The target was a DUF5615 domain-containing protein. Its binding site combined a helical face with neighbouring strands and loops, and presented nonpolar side chains among charged ones.

Target sequence: MRFLIDADLPYSLADILSRYGHEAIRVRDTLGSATDEEVFDYANRNECIVVTRDLGFAEDFMKKRGFGLLLVRLPYYFTANRIKKIFVEFLKEVNINELVNSITVLELGRYRIKKLLTP

The starting design was a 64-residue minibinder that met this site with two helices and a C-terminal tail.

Starting sequence: MSEEEKYRKKMLKMYDIMKKLMKEEARKLFRETFGGVGSREALEEMDEEIDYIVFSIFFFNYDF

The predicted pose of the binder on its target:
């Protein structure tokens, strides 16, 4: 699976995804200081699951649909290590193919997945 | 237009209205509670939390 990791998340999430056999692209490395619209368009053209903390991206996916989005809804004061541990536990439990054509919300102690409707 | 698309447009409209109304009422109560002395950061956090609550209710309980 290919993931596009927003700049507001720890860089180590890309390394974790790579360890699980996925392709992980960091927005900052590939797109530089791209706008949210540019990131959205890139992800959908290149079939990347967007990984972000930004609710605005999730709203865009709800309204315009897209390839898939993982919203990380954890307190912003969590350390990178704490976020990393939660992300590892998520990857151990999730069926990764369920992230396609869906919005997934990762919260403390749970995750929720809902598929986007096809027109 | 399909019935599904009509439903979806109505739900997106209700979503936008609900966010607006809830934030308007929450800001009123915040000002009444703190006498207009609340920080900008606290109001922004409340707005963001309301946005998430409404997003979560609508997206996970209705079809989009």
């Amino acid at each position: 699976m290919r993931f596009l990791i927003d700049a507001d998340l720890p860089y180590s999430l890309a390394d974790i995804l790579s360890r699980y056999g996925h392709e992980a692209i960091r927005v900052r490395d590939t797109l530089g200081s791209a706008t949210d619209e540019e990131v959205f368009d890139y992800a959908n053209r290149n079939e990347c699951i967007v990984v972000t903390r930004d609710l605005g991206f999730a709203e865009d996916f709800m309204k315009k649909r897209g390839f898939g989005l993982l919203l990380v809804r954890l307190p912003y004061y969590f350390t990178a290590n704490r976020i990393k541990k939660i992300f590892v536990e998520f990857l151990k439990e999730v069926n990764i193919n369920e992230l396609v054509n869906s919005i997934t919300v990762l919260e403390l102690g749970r995750y929720r997945i809902k598929k986007l409707l096809t027109p | 237009m399909s019935e599904e698309e009509k439903y979806r447009k109505k739900m997106l409209k209700m979503y936008d209205i609900m966010k607006k109304l809830m934030k308007e009422e929450a800001r009123k109560l915040f000002r009444e509670t703190f006498g207009g002395v609340g920080s900008r950061e606290a109001l922004e956090e409340m707005d963001e939390e309301i946005d998430y609550i409404v997003f979560s209710i609508f997206f996970f309980n209705y079809d989009f």

All structures and binding effects described here were computed with a model, not measured. Each step made replacements in the template, the best design up to that point, and was judged against it.

## Step 1: D63N/F64Y

With the starting design as the baseline, D63N/F64Y greatly lowered predicted affinity. In the binder's tail, D63 had formed a salt bridge with target K114 and rested on L117, while F64 had lain against target M62 and shared a backbone hydrogen bond with L117. The variant could not be placed reliably, so its contacts offered no explanation.

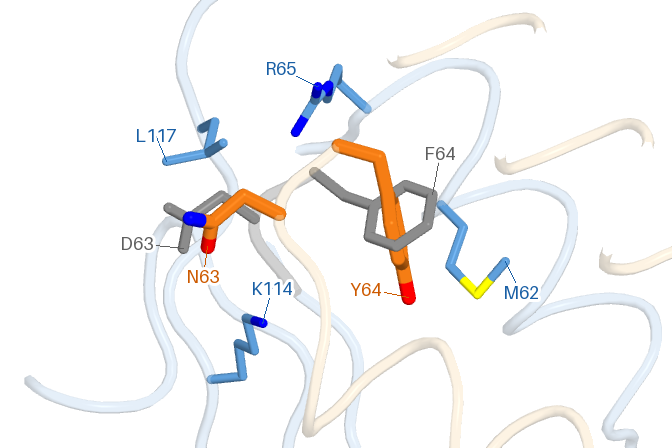
D63N/F64Y near target M62, R65, K114 and L117, with old side chains in gray, new ones in orange and target residues in blue. Dashes in these pictures mark polar contacts in a single prediction; a bond that most other predictions lack is treated as absent in the text.

## Step 2: D51W/F59Y

For D51W/F59Y, the prediction was much weaker binding. On the binder's second helix, D51 had only grazed target L55, whereas F59 had nestled among target M62, I103, K114 and L116. No dependable pose emerged. Either the bulky tryptophan or a hydroxyl in largely nonpolar surroundings could have been responsible.

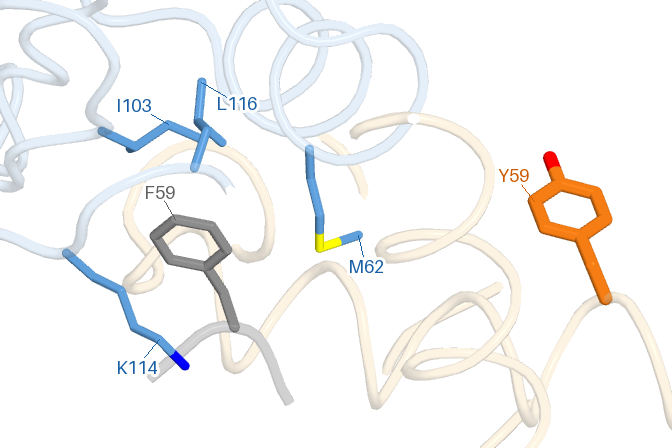
F59Y, laid onto the earlier design's pose, with target M62, I103, K114 and L116.

## Step 3: K19I

Predicted binding worsened with K19I. From the binder's first helix, K19 had formed a salt bridge with target E59, despite lying near the positive K63. Isoleucine hardly reached E59, and binder D51 now sat close to that same acid. The lysine had probably been useful in balancing negative charge here.

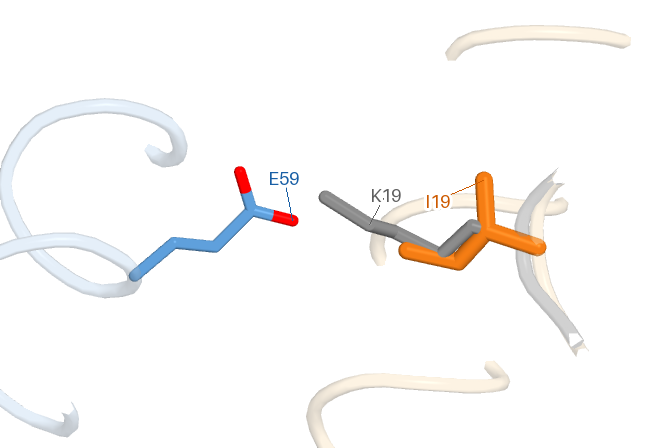
K19I beside target E59.

## Step 4: F59L/Y62F

F59L/Y62F gave a better predicted binder and became the template. Binder L59 still lay against target M62, I103 and K114, but lacked the phenylalanine's contact with L116 and its backbone hydrogen bond to K114. In the tail, F62 kept the tyrosine's backbone bond to K114. Binder F55 also lost touch with target I103, and binder D51 neared target E59. These contacts did not explain the gain, and neither replacement could be credited alone.

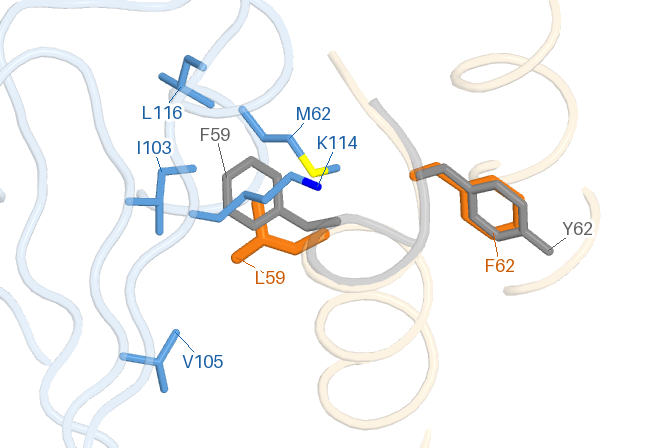
F59L/Y62F with target M62, I103, V105, K114 and L116.

## Step 5: F60M/F62M

For this binder, F60M/F62M hindered predicted binding. At the end of the second helix, F60 had covered target V105, R112, I113 and K114; methionine reached only R112, and binder L59 slipped off target M62. The methionine at binder position 62 preserved the backbone bond to K114. The lost packing pointed toward position 60, although the pair was not separated.

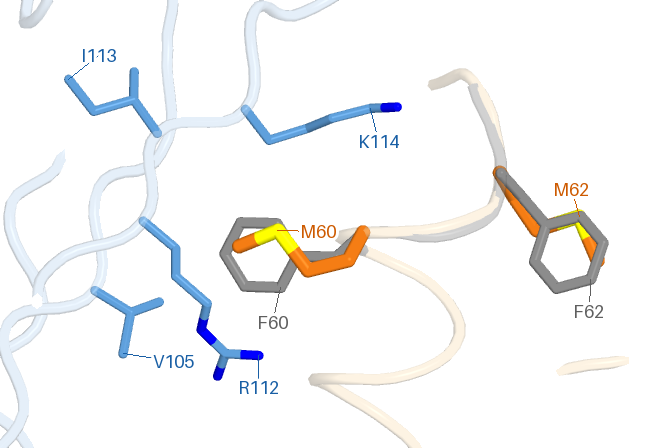
F60M/F62M with target V105, R112, I113 and K114.

## Step 6: D63N

The binder was altered by D63N alone, and its modelled grip stayed about as it was. Asparagine exchanged the salt bridge with target K114 for a hydrogen bond and still rested on L117, so the charge seemed dispensable. This cast suspicion on F64Y, or the combination, in step 1, although the template had since changed and now remained F59L/Y62F.

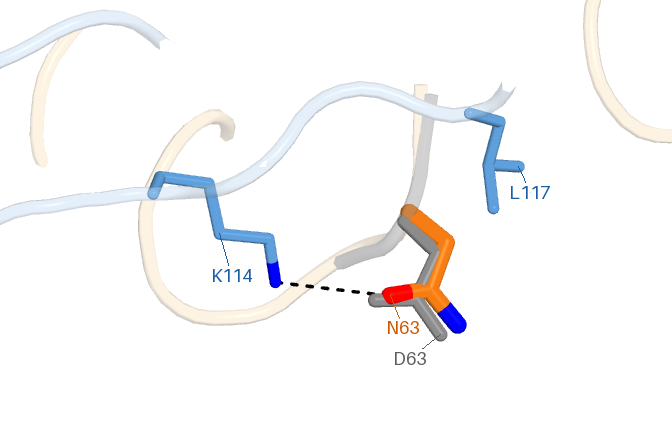
D63N with target K114 and L117.

## Step 7: F60V

Relative to the template, F60V lowered predicted affinity. Valine left target V105 and I113 and only brushed R112 and K114. Binder L59 gained a backbone bond to K114 but lost contact with target M62. Nonpolar character alone was evidently insufficient: a short, branched side chain could not span the strand surface as the ring had.

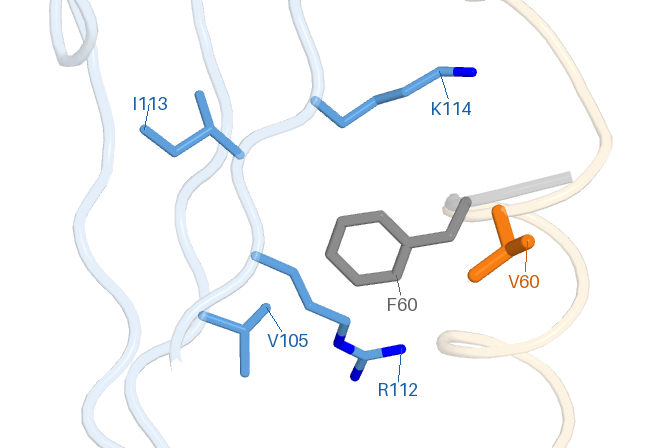
F60V with target V105, R112, I113 and K114.

## Step 8: Y52D

The model called binding weaker with Y52D. On the second helix, Y52 had leaned on target L55, R73 and V105 and hydrogen-bonded to E107. Aspartate replaced all this with a salt bridge to R73, while binder E48 and E49 lost their own bridges to that arginine and binder S56 lost its hydrogen bond to target R112. The new ion pair apparently could not repay the lost packing and polar contacts.

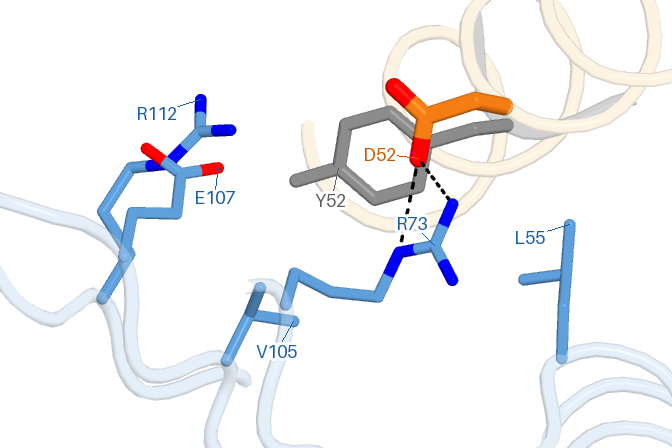
Y52D with target L55, R73, V105, E107 and R112.

## Step 9: Y15A/F60Q

Computed binding worsened with Y15A/F60Q. On the first helix, Y15 had lain across target E59, M62 and K63, with a hydrogen bond to E59. Alanine made no lasting contact, and binder Q60 merely skimmed target R112 and K114. Binder R8 lost its bond to the target M62 backbone, and binder D16 its salt bridge to K63. New packing by binder L12 on target M62 and binder F55 on target L71 seemingly could not offset removing both rings.

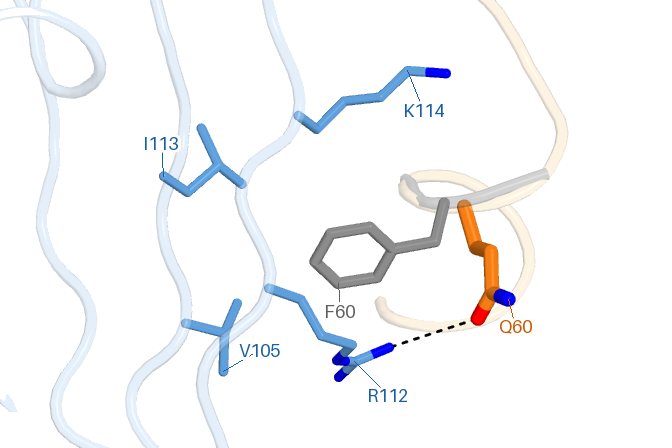
F60Q with target V105, R112, I113 and K114.

## Step 10: E45M

E45M brought no appreciable change in predicted binding, and the template was retained. On the binder's second helix, E45 had made only glancing contact with target Y76, and methionine found no stable partner. The position appeared too peripheral for a nonpolar side chain to contribute.

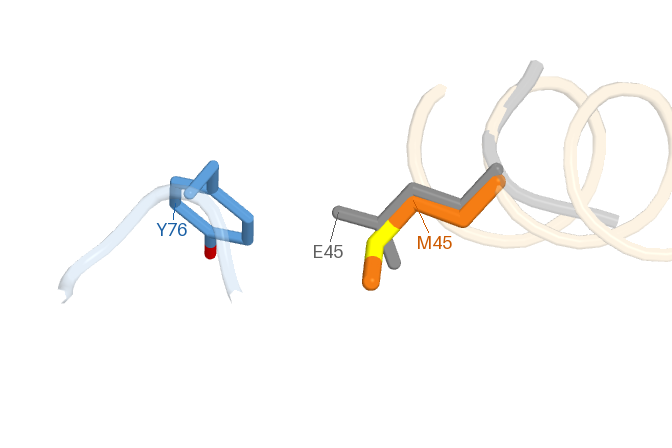
E45M near target Y76.

## Step 11: Y15I/E49L

In this design, Y15I/E49L was predicted to hinder binding. Binder I15 scarcely touched target E59 and M62, and binder L49 gave up the salt bridge to target R73 without finding another contact. As in step 9, binder L12 met target M62 while binder R8 and D16 lost polar contacts. That recurrence suggested that the ring at position 15 helped seat the first helix, though E49L may have shared the cost.

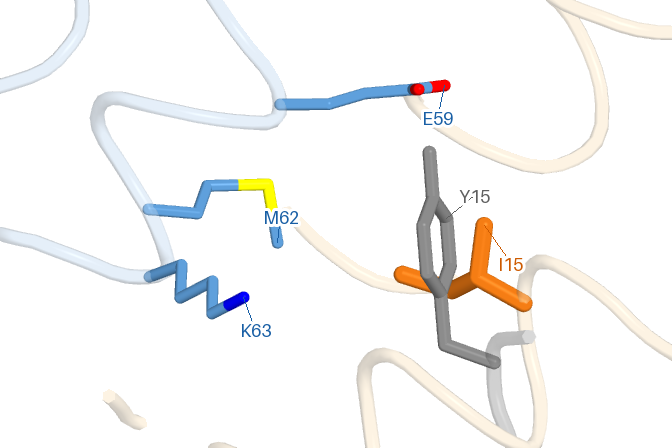
Y15I with target E59, M62 and K63.

## Step 12: Y52F/F60L

The binder received Y52F/F60L, and its predicted grip loosened. Binder F52 preserved the packing on target L55, R73 and V105 and touched E107, but could not hydrogen-bond to it. Binder L60 barely reached target R112 and K114, and binder L59 again left target M62. The resemblance to F60V made F60L a plausible cause, leaving the value of the Y52 hydroxyl unresolved.

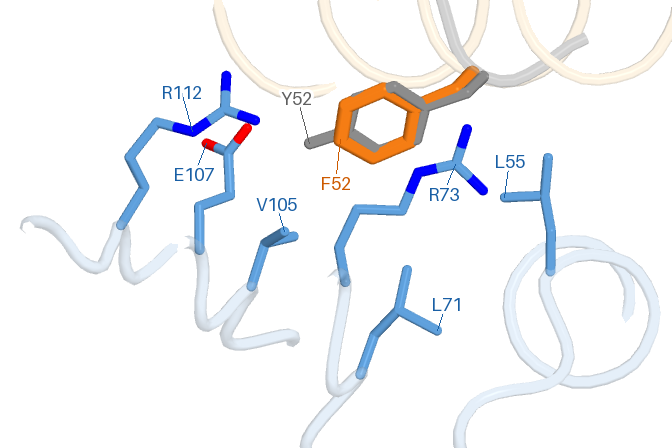
Y52F with target L55, L71, R73, V105, E107 and R112.

## Step 13: F55H

Against the template, F55H sharply lowered predicted affinity. From the middle of the second helix, binder F55 had pressed on target L55, A58, E59 and M62. Histidine kept most of these neighbours but lost A58. Contacts also disappeared from binder E48, Y52 and S56 to target R73, V105 and R112, respectively. A smaller, polar ring probably suited this mostly nonpolar surface poorly and unsettled the surrounding helix.

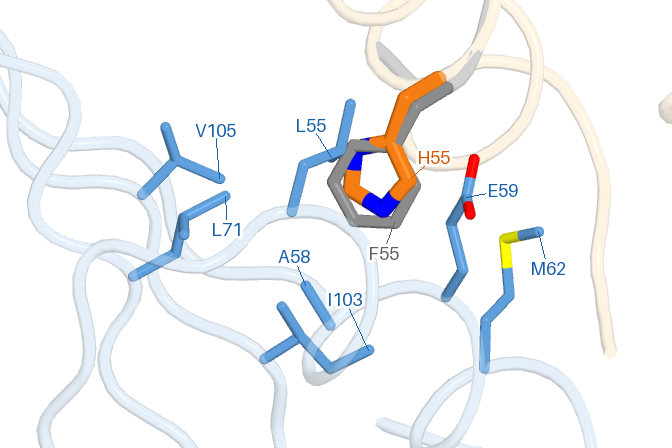
F55H with target L55, A58, E59, M62, L71, I103 and V105.

## Step 14: E49D

Binding was predicted to be essentially unchanged by E49D, which was not carried forward. The shorter acid on the binder's second helix lost the salt bridge and only grazed target R73. Binder E48 still paired with that arginine, which may have made the bridge from position 49 expendable.

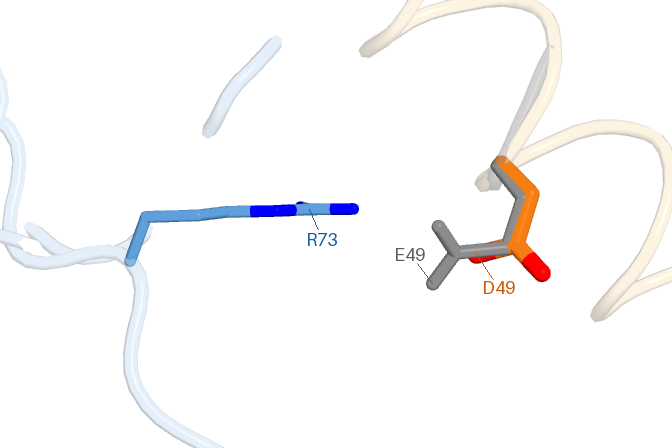
E49D beside target R73.

## Step 15: F55E

Predicted binding worsened greatly with F55E, and the model found no convincing pose. Glutamate would have brought a charge against target L55, A58 and M62, close to the like-charged target E59. Together with F55H, this suggested that binder position 55 needed a large nonpolar side chain.

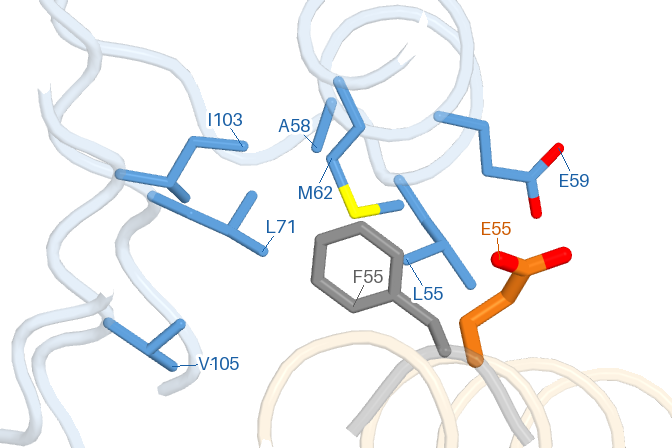
F55E with target L55, A58, E59, M62, L71, I103 and V105.

## Step 16: R8Y/S56F

R8Y/S56F made a far worse predicted binder. On the first helix, Y8 kept the arginine's hydrogen bonds to the backbone of target M62 and K63, and lay against K63 and R65. On the second, F56 traded the serine's bond to target R112 for packing on R73 and V105. Binder Y52 lost target V105 and E107, and binder E48 lost R73. Crowding by the new phenylalanine was a reasonable inference, but R8Y could not be excluded.

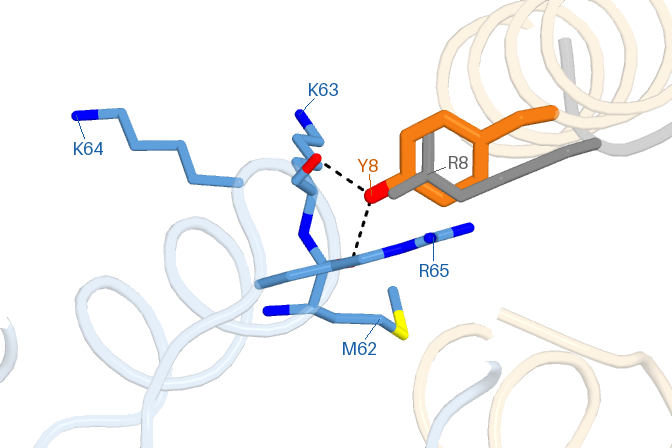
R8Y with target M62, K63, K64 and R65.

## Step 17: Y52G/F60Q

For this binder, Y52G/F60Q severely hindered modelled binding. Binder G52 was barely in touch with target L55 and R73, while binder Q60 offered a hydrogen bond to target R112 in place of broad packing. Binder E48 and E49 lost their bridges to R73, and S56 its bond to R112. Removing both rings probably left the target's strands poorly covered, and glycine may also have destabilized the helix.

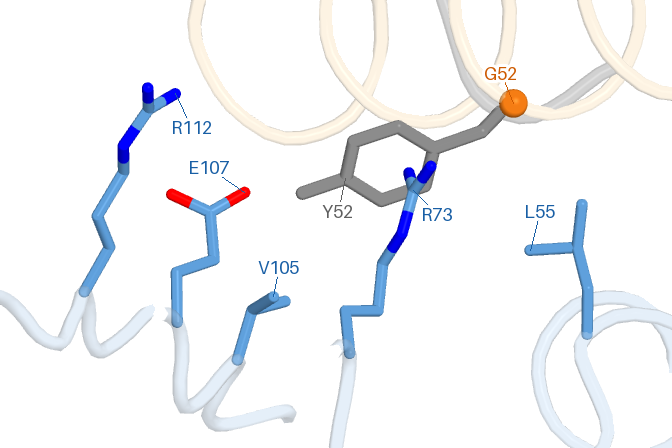
Y52G with target L55, R73, V105, E107 and R112.

## Step 18: Y15F

The binder was altered by Y15F, which tightened its predicted grip and gave the new template. Phenylalanine still lay on target E59 and M62, without the hydrogen bond to E59 or the contact with K63. Binder E4 also came to rest on target L117. Read alongside the alanine and isoleucine variants, this suggested that the ring was the useful part. The hydroxyl may have cost more to strip of water than its bond returned.

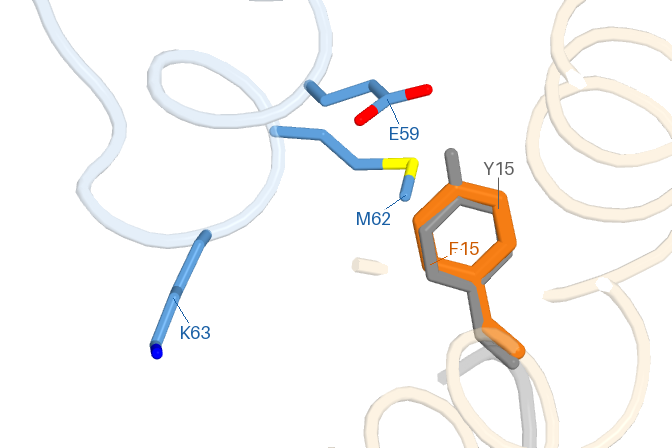
Y15F with target E59, M62 and K63.

## Step 19: E4Q/F64L

With the new template as the baseline, E4Q/F64L kept predicted affinity about level and was not adopted. Near the start of the binder's first helix, Q4 lost the contact with target L117. In the tail, L64 lay against target M62 as phenylalanine had, and binder E48 gained packing on target R73. Neither the contact from E4 nor the terminal ring appeared essential.

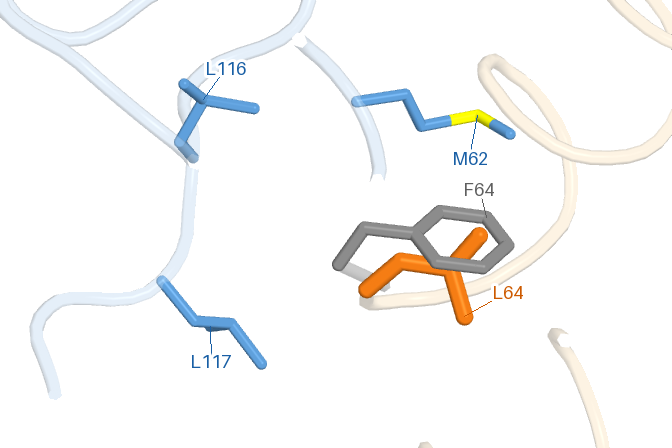
F64L with target M62, L116 and L117.

## What the predictions favored

The best design carried Y15F/F59L/Y62F. Its interface was modelled with confidence, and it was predicted to bind far better than the starting design.

Final sequence: MSEEEKYRKKMLKMFDIMKKLMKEEARKLFRETFGGVGSREALEEMDEEIDYIVFSIFLFNFDF

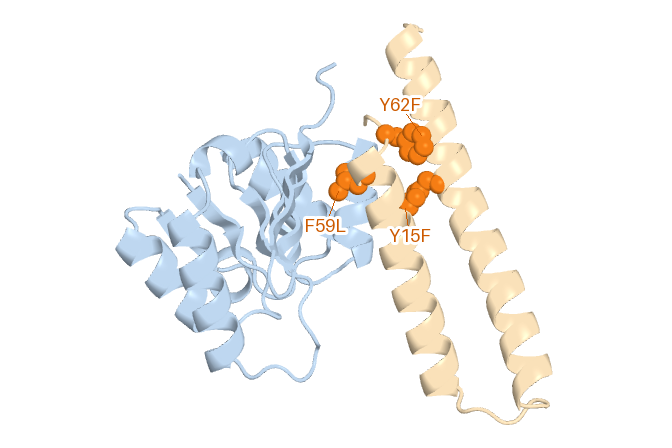
The final complex, with the target in pale blue, the binder in pale orange and side chains that differ from the start as orange spheres.

The predictions favored a band of large, mostly aromatic binder side chains. F55 covered target L55, A58 and M62, and tolerated neither polar replacement tried. Y52 lay across target L55, R73 and V105, while F60 spanned the strand surface from V105 to K114; every variant lacking that phenylalanine fared worse. Binder position 15 favored a ring without a hydroxyl over target E59 and M62. Leucine served at binder position 59, against target M62 and I103, though it was tested only alongside Y62F.

Around this band, the predictions favored keeping binder K19 opposite target E59 and, less certainly, a small residue at binder position 56. The binder's tail held target K114 through the backbone at position 62 and through either aspartate or asparagine at 63. Binder positions 4, 45, 49 and 64 also accepted some change. The changes to avoid were shrinking the central rings, placing charge or polarity on the nonpolar patch, and trading broad packing for an isolated salt bridge or hydrogen bond.